# Side-chain swaps in a nanobody against a CARD domain

The surface covered by this nanobody was mostly helical, a patch of aromatic and aliphatic side chains with charged residues and short loop segments alongside. It belonged to a CARD domain-containing protein from Percomorphaceae.

Target sequence: MDNAGHIYNFNMFFYVLLFQTAKFVDDNKAALFQRVSEVMAIVDKLGDMVHSETYSVILSKQTSQDQMRELFQRTLRSGGVVVKAAFYDILKKDHASLVKSLGKSCCC

Starting nanobody: EVQLVESGGGLVQAGGSLRLSCAASGFTFSNNLMGWYRQAPGKQRVVVASIFPDGSPFYSNSVKGRFTISRDNAKNTVYLQMNSLKPEDTAVYYCAKANDGGVTVYPGAMDYWGQGTQVTVSS

The predicted pose of the binder on its target:
């Protein structure tokens, strides 16, 4: 298999993993709303992927559940699979036990 | 030994342009997600733009439409064309490589970093 075929097979792997990661985030939305805490730490790690207006809205919420809801509806929905995968990596690091409990079939 | 060497930084007036280059060695360049990140004084290192092995780009909100990331797999080089520069683009710019199989642009998922190149945009 030449370099082009090698690159093609590797790209298929990346896309499958990227979409599976985003699907995990979408499929577990309700559990993430309920169980994720310290949402501003996640927002800060997402950095410039979060619009300044959205940052202020999330900061104004009184509960982590409402903060998470705003993060999903504004940043994750508009940011698509790439931003959702970044969010997953942050969760995997900061909320590892939650990620394990939700995603038995996830390769990550 | 993985090496990432940035070049092309400098001082430029607002509205101007710069082109950054990152020469990579010591790994299979064509298989890796690569990115440009920046750090302003007293702030965290944040994503500017990333480029997947197939050449698909990702841009942060603040640079979309002004910056263009590209890669040349034959030369093991990543480029960042920065147009319409603003004073808030002033930062040290870093080239970074994701771990093998990495699919995320999150800075914490990068396993090797360049030394950085200073970009200063005067008003």
């Amino acid at each position: 298999m030449d370099n082009a075929g090698h690159i093609y097979n590797f790209n298929m792997f990346f896309y499958v993993l990227l979409f599976q990661t985003a699907k995990f985030v979408d499929d577990n939305k309700a559990a993430l709303f309920q169980r994720v805490s310290e949402v501003m730490a996640i927002v800060d790690k997402l950095g410039d992927m979060v619009h300044s207006e959205t940052y202020s809205v999330i900061l104004s919420k009184q509960t982590s559940q409402d903060q998470m809801r705003e993060l999903f509806q504004r940043t994750l929905r508009s940011g698509g699979v790439v931003v959702k995968a970044a969010f997953y990596d942050i969760l995997k690091k900061d909320h590892a036990s939650l990620v394990k409990s939700l995603g038995k079939s996830c390769c990550c | 030994e993985v090496q990432l060497v940035e070049s092309g930084g400098g001082l430029v007036q607002a509205g101007g342009s710069l082109r950054l280059s990152c020469a990579a060695s010591g790994f299979t360049f064509s298989n890796n997600l690569m990115g440009w990140y920046r750090q302003a004084p007293g702030k965290q290192r944040v994503v500017v733009a990333s480029i997947f092995p197939d050449g698909s780009p990702f841009y942060s909100n603040s640079v979309k439409g002004r910056f263009t990331i590209s890669r040349d797999n034959a030369k093991n080089t990543v480029y960042l064309q920065m147009n319409s520069l603003k004073p808030e683009d002033t930062a040290v710019y870093y080239c970074a490589k994701a771990n093998d199989g990495g699919v995320t642009v999150y800075p914490g998922a990068m396993d090797y970093w360049g030394q950085g190149t200073q970009v200063t945009v005067s008003s």

All structures and binding effects here were computed, not measured in a laboratory. Numbering runs sequentially along each chain, without an antibody scheme.

At the start, the binder's CDR2 loop lay against target residues including F14, Y15, M49 and V82. CDR3 shared part of that patch and reached target D89, while the framework met the target loop around D48. Each mutant was made from the running best, initially this starting design, and compared with it.

Mutant 1. The swaps S56D and G101S came together, and predicted binding worsened. Binder S56 had hydrogen-bonded to target Y15, while G101 had grazed target F13, F14 and L17. The mutant could not be placed reliably, so neither the added charge nor the loss of a flexible glycine could be singled out.

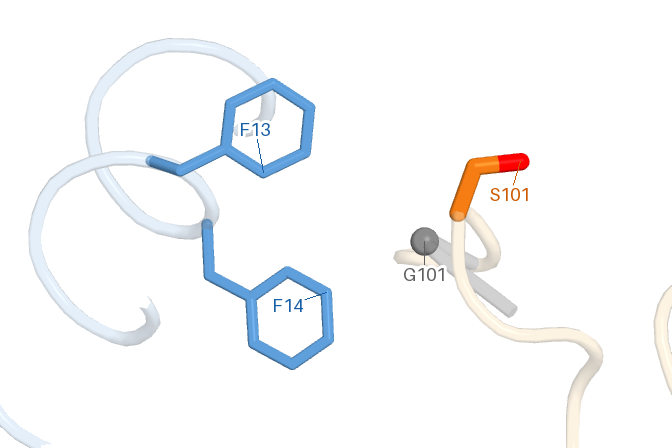
G101S near target F13 and F14, laid onto the earlier pose, with the old residue gray, the new one orange and target residues blue. In every panel, a dashed line is a polar contact in that particular model; a bond that most other predictions lack is treated as absent in the text.

Mutant 2. With F58I, the complex was predicted to be less stable. The CDR2 phenylalanine had rested against target M49, V82 and V83, and no dependable pose emerged without it. Isoleucine is also hydrophobic, but its shorter, branched shape may have covered that patch poorly.

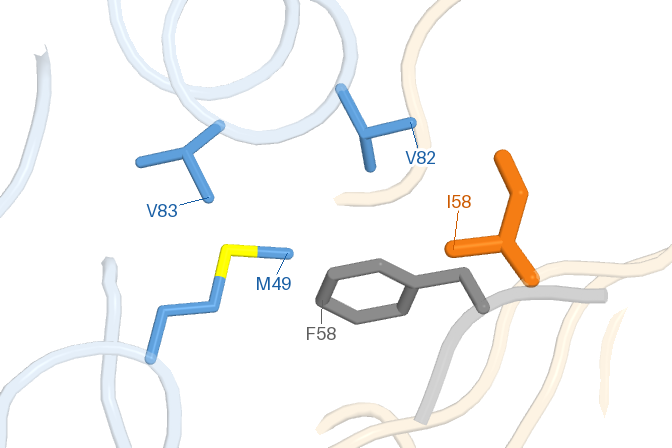
F58I beside target M49, V82 and V83.

Mutant 3. The T104P variant was expected to lose affinity. In CDR3, threonine had contacted target A85 and D89; where proline would sit was uncertain. Proline removes both a hydroxyl and the backbone NH while restricting the loop, any of which might have mattered.

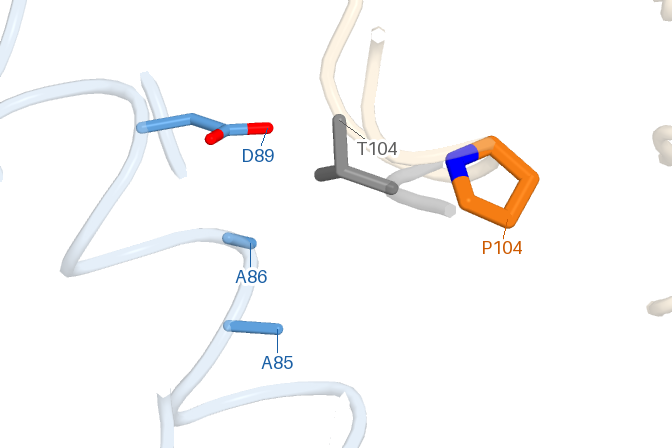
T104P beside target A85, A86 and D89.

Mutant 4. Pairing F58Y with A109Y was detrimental to modelled binding. Binder F58 had covered target M49, V82 and V83, whereas A109 had only brushed target D89. A hydroxyl on a greasy patch or extra bulk in CDR3 could have been responsible, but there was no trustworthy pose to distinguish them.

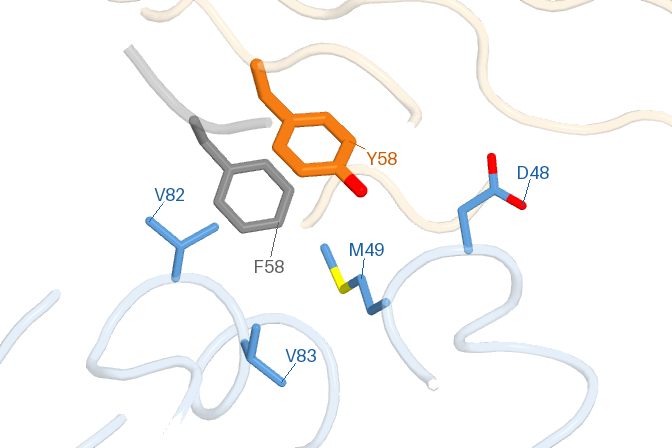
F58Y beside target D48, M49, V82 and V83.

Mutant 5. The swap was F52M, and computed binding worsened. This CDR2 ring had leaned on target L18 and V82. The mutant's placement was unresolved, though a flexible methionine plausibly made a poor substitute for a flat, rigid surface.

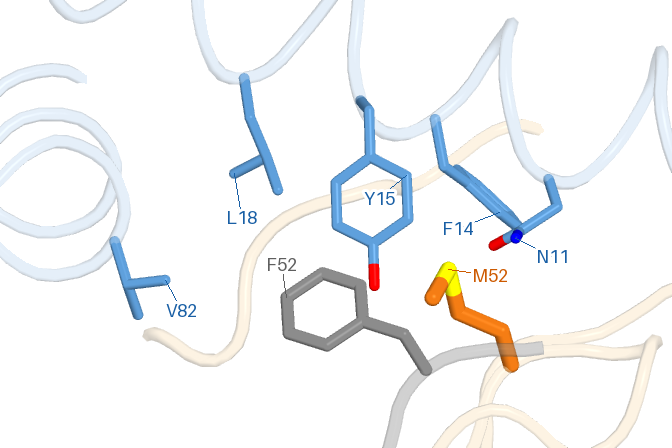
F52M among target N11, F14, Y15, L18 and V82.

Mutant 6. Once the binder acquired F58L, the modelled complex was less stable. No convincing arrangement replaced the ring's contacts with target M49, V82 and V83. Leucine thus fared like isoleucine, suggesting that this position needed aromatic breadth as well as hydrophobicity.

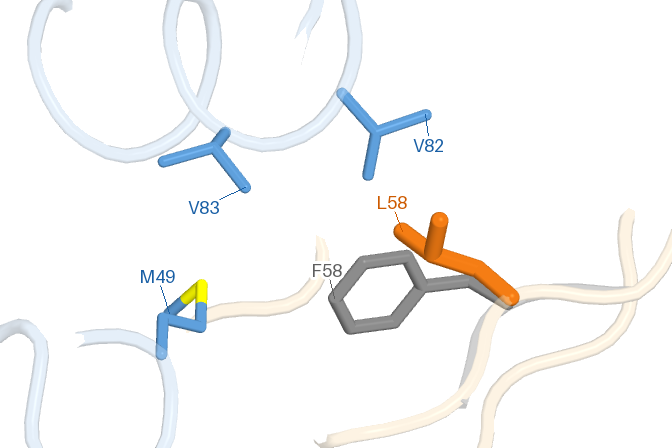
F58L laid onto the earlier pose, with target M49, V82 and V83.

Mutant 7. The P53A variant lost predicted affinity. The CDR2 proline had sat against target F10 and F14, and the alanine version had no well-defined fit. Proline may have supplied both a nonpolar face for those rings and a useful restraint on the loop.

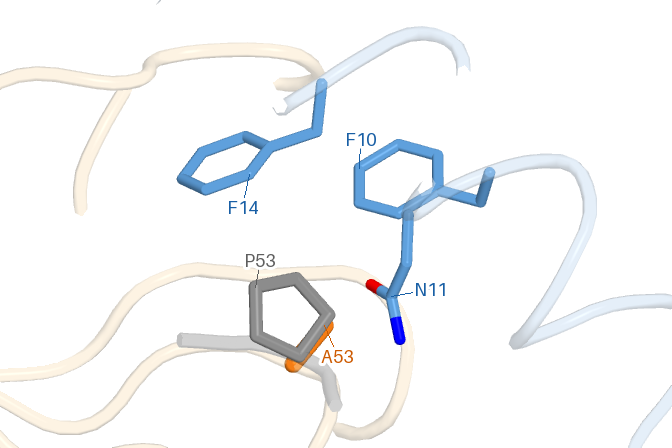
P53A beside target F10, N11 and F14.

Mutant 8. For predicted binding, G102P was detrimental. This CDR3 glycine had made only glancing contact with target F14, too little to explain the result, and the mutant's pose was uncertain. Perhaps the loop needed a backbone shape that proline could not adopt.

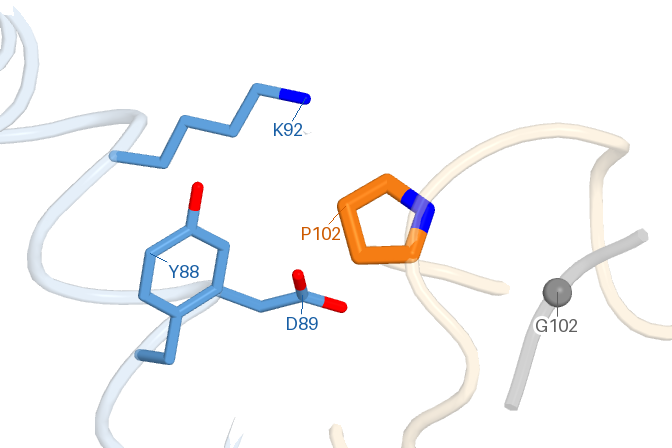
G102P laid onto the earlier pose, with target Y88, D89 and K92.

Mutant 9. Here the swap was T104S, and predicted binding improved. Threonine had touched target A85 and D89. Serine gave up the A85 contact but stayed against D89 and formed a hydrogen bond to it, possibly because losing the methyl group let the hydroxyl turn toward the acid. This mutant became the running best.

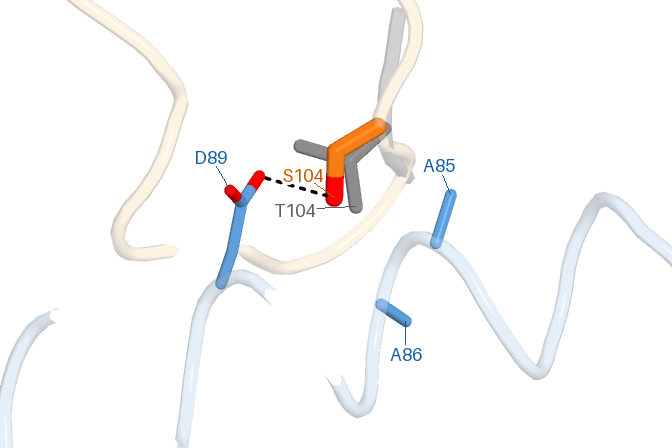
T104S beside target A85, A86 and D89.

Mutant 10. With G108T added, the complex was expected to be far less stable. The CDR3 glycine had just skimmed target K93, and the mutant found no reliable placement. A branched side chain may have crowded this spot or distorted the loop.

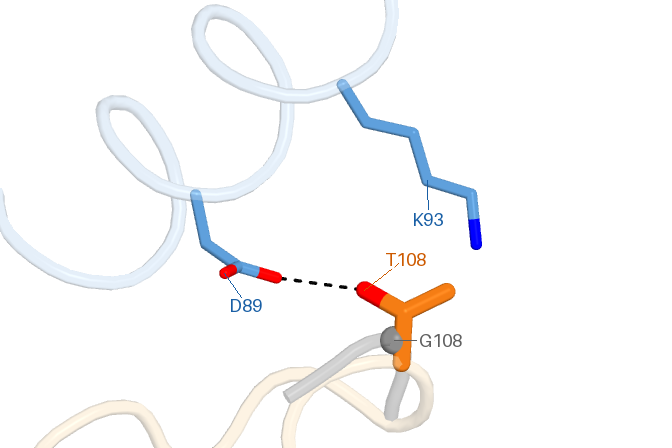
G108T beside target D89 and K93.

Mutant 11. The F52Y variant roughly kept the predicted affinity of the running best. In that design, phenylalanine contacted target F14 and V82; tyrosine met target L18 instead. Keeping an aromatic ring seemed sufficient even as its partners shifted, but the swap was not carried forward.

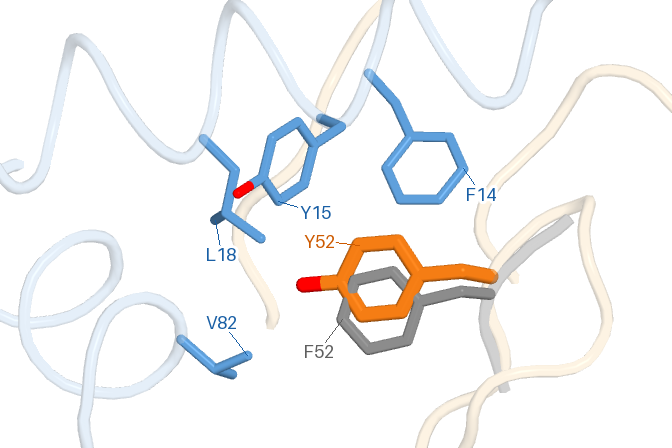
F52Y among target F14, Y15, L18 and V82.

Mutant 12. Together, F58W and V103P were beneficial for modelled binding. Tryptophan retained target M49 and V82 but not V83, while proline touched target F14, L17 and L18 just as valine had. Binder F52 gained contact with target Y15, although binder S60 left target D48 and binder N61 lost its hydrogen bonds to the target backbone at D48 and M49. A broader ring or a stiffer CDR3 might have outweighed those losses, but neither swap was tested alone. Both entered the running best.

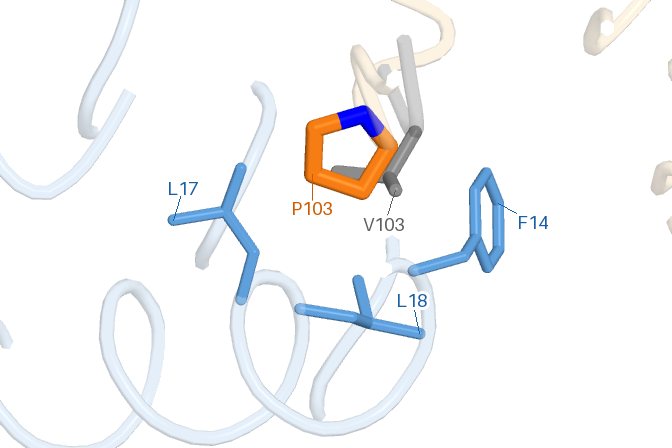
V103P beside target F14, L17 and L18.

Mutant 13. The swap was S104N, and computed binding worsened sharply. Serine had hydrogen-bonded to target D89, and the asparagine version could not be positioned with confidence. Asparagine can donate hydrogen bonds too, but its polar amide may have had unsuitable geometry here.

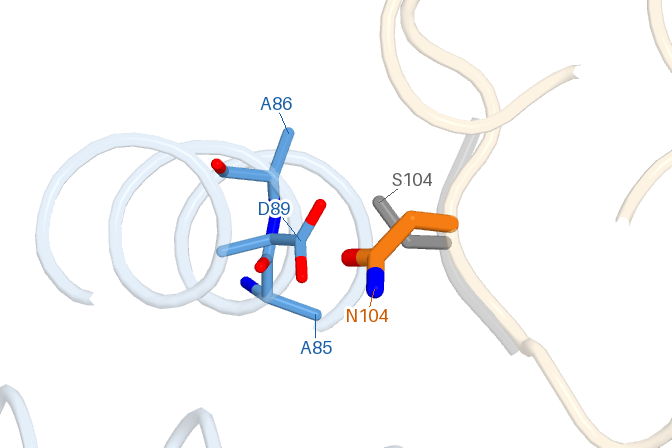
S104N beside target A85, A86 and D89.

Mutant 14. When the binder took on P103L, the predicted complex was much less stable. Leucine still reached target F14, L17 and L18, but binder L33 and F52 both lost target F14, and F52 also lost target Y15. New contacts, from binder Q44 to the backbone of target D44 and from binder D54 to target N11, did not compensate. The compact proline may have helped neighboring side chains settle onto the target.

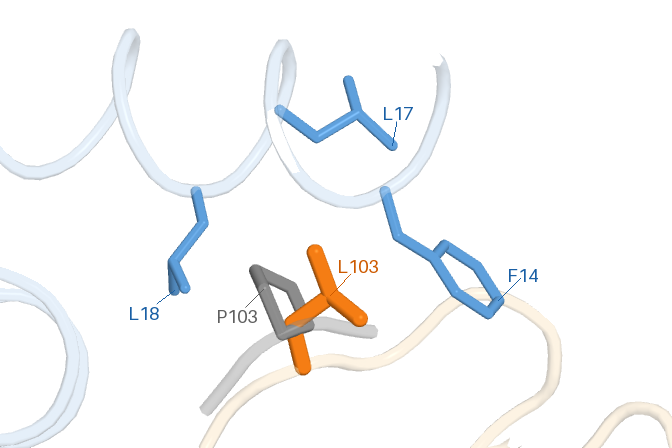
P103L beside target F14, L17 and L18.

Mutant 15. The variant carrying D54R and G102F suffered a large loss of predicted affinity. Binder D54 had lain against target Y15 and hydrogen-bonded to it, while G102 had lightly touched target F14. With no credible pose, the charge reversal in CDR2 and the added bulk in CDR3 both remained possible causes.

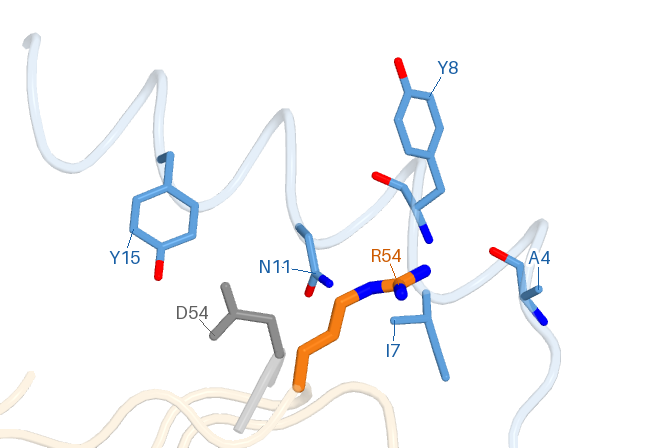
D54R laid onto the earlier pose, with target A4, I7, Y8, N11 and Y15.

Mutant 16. For modelled binding, P53S with G108W was strongly detrimental. Binder P53 had contacted target F14, and the backbone of G108 had hydrogen-bonded to target K93. The new contacts could not be established. Single swaps at both positions had already fared poorly, so either change could have contributed.

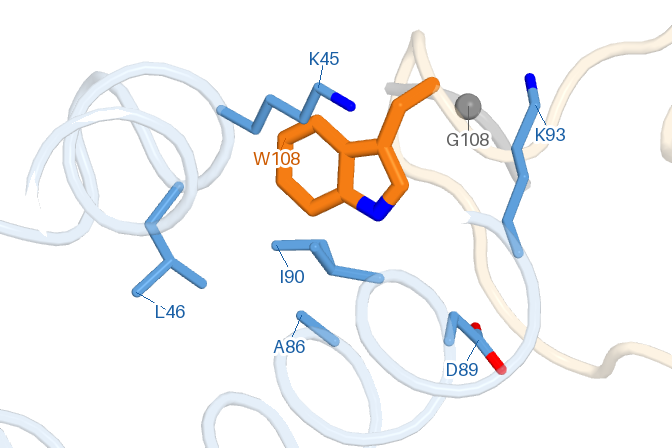
G108W among target K45, L46, A86, D89, I90 and K93.

Mutant 17. F52M returned on the updated running best, and predicted binding worsened greatly. Phenylalanine had touched target F14 and Y15, whereas methionine kept only F14. Binder L33 also lost target F14, although binder S56 gained a hydrogen bond to target Y15. Set beside the tolerated tyrosine, this again suggested a need for an aromatic ring.

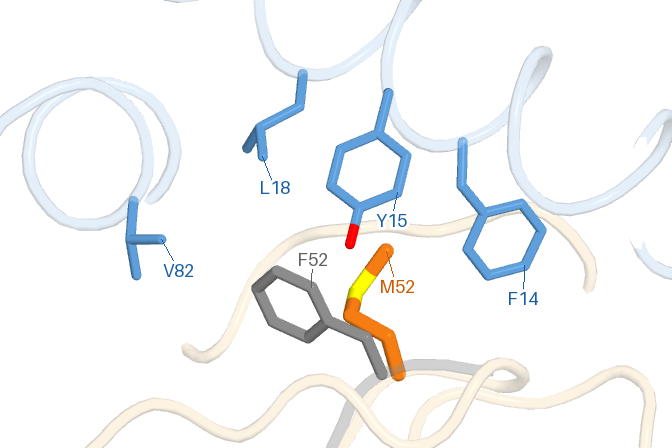
F52M among target F14, Y15, L18 and V82.

Mutant 18. With S104F, the complex was predicted to be more stable. Serine's hydrogen bond to target D89 disappeared, but the ring spread across target L17, T21, A85 and D89, and binder Y106 now hydrogen-bonded to D89. Binder F52 gained target L18 and binder Q44 bonded to the backbone of target D44, while a salt bridge between binder R38 and target D48 was lost. Broader packing probably repaid the lost polar contacts, and the swap was kept.

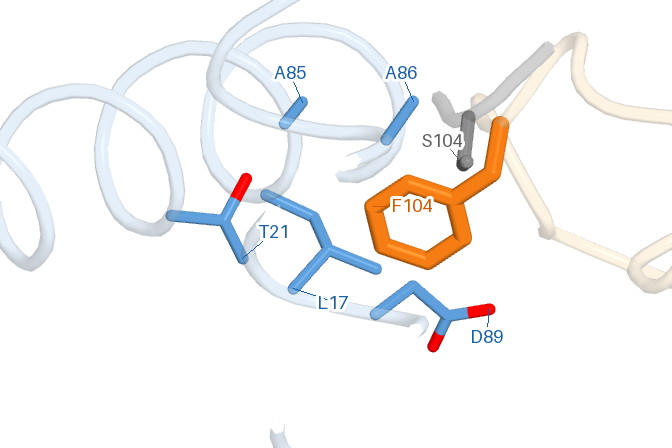
S104F among target L17, T21, A85, A86 and D89.

The best design overall was mutant 18, which differed from the start by F58W, V103P and T104F, the last by way of serine. It was predicted to bind far better than the starting nanobody, and its interface was modelled with confidence.

Final nanobody: EVQLVESGGGLVQAGGSLRLSCAASGFTFSNNLMGWYRQAPGKQRVVVASIFPDGSPWYSNSVKGRFTISRDNAKNTVYLQMNSLKPEDTAVYYCAKANDGGPFVYPGAMDYWGQGTQVTVSS

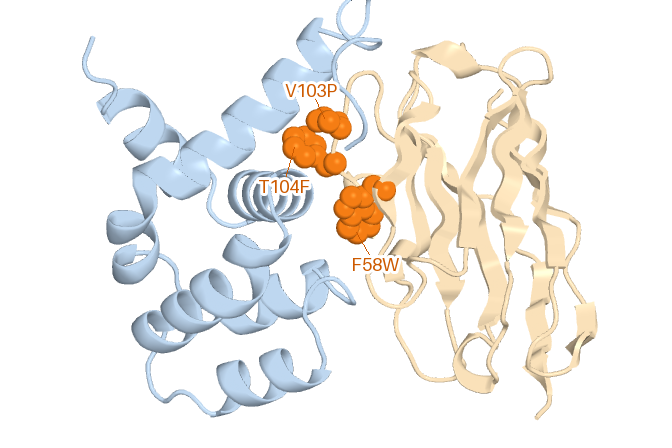
The whole final complex, with the target pale blue, the binder pale orange and side chains that differ from the start as orange spheres.

The predictions favored a binder that laid rings across this target's hydrophobic surface. In CDR2, that meant phenylalanine or tyrosine at 52, near target F14, Y15 and L18, and proline at 53 against target F14. Position 58, over target V82, suited phenylalanine or tryptophan. In CDR3, proline at 103 did much better than leucine against target F14, L17 and L18, although its advantage over valine was seen only together with F58W.

At binder position 104, the predictions favored either a small hydroxyl able to bond to target D89 or, better still, a phenylalanine reaching target L17 and T21. Around this core, the best design held hydrogen bonds from binder D54 to target Y15, from binder Y106 to target D89 and K93, and from the binder's G108 backbone to K93. Binder V105 covered target M49 and V82, but neither it nor Y106 was varied.

The changes to avoid, by these predictions, were non-aromatic replacements at binder positions 52 and 58, removal of P53, leucine at 103, and proline or asparagine at 104. The CDR3 glycines at 101, 102 and 108 also seemed best left alone. Despite their light contact with the target, every mutant that replaced one fared worse, though only 102 and 108 were tested singly.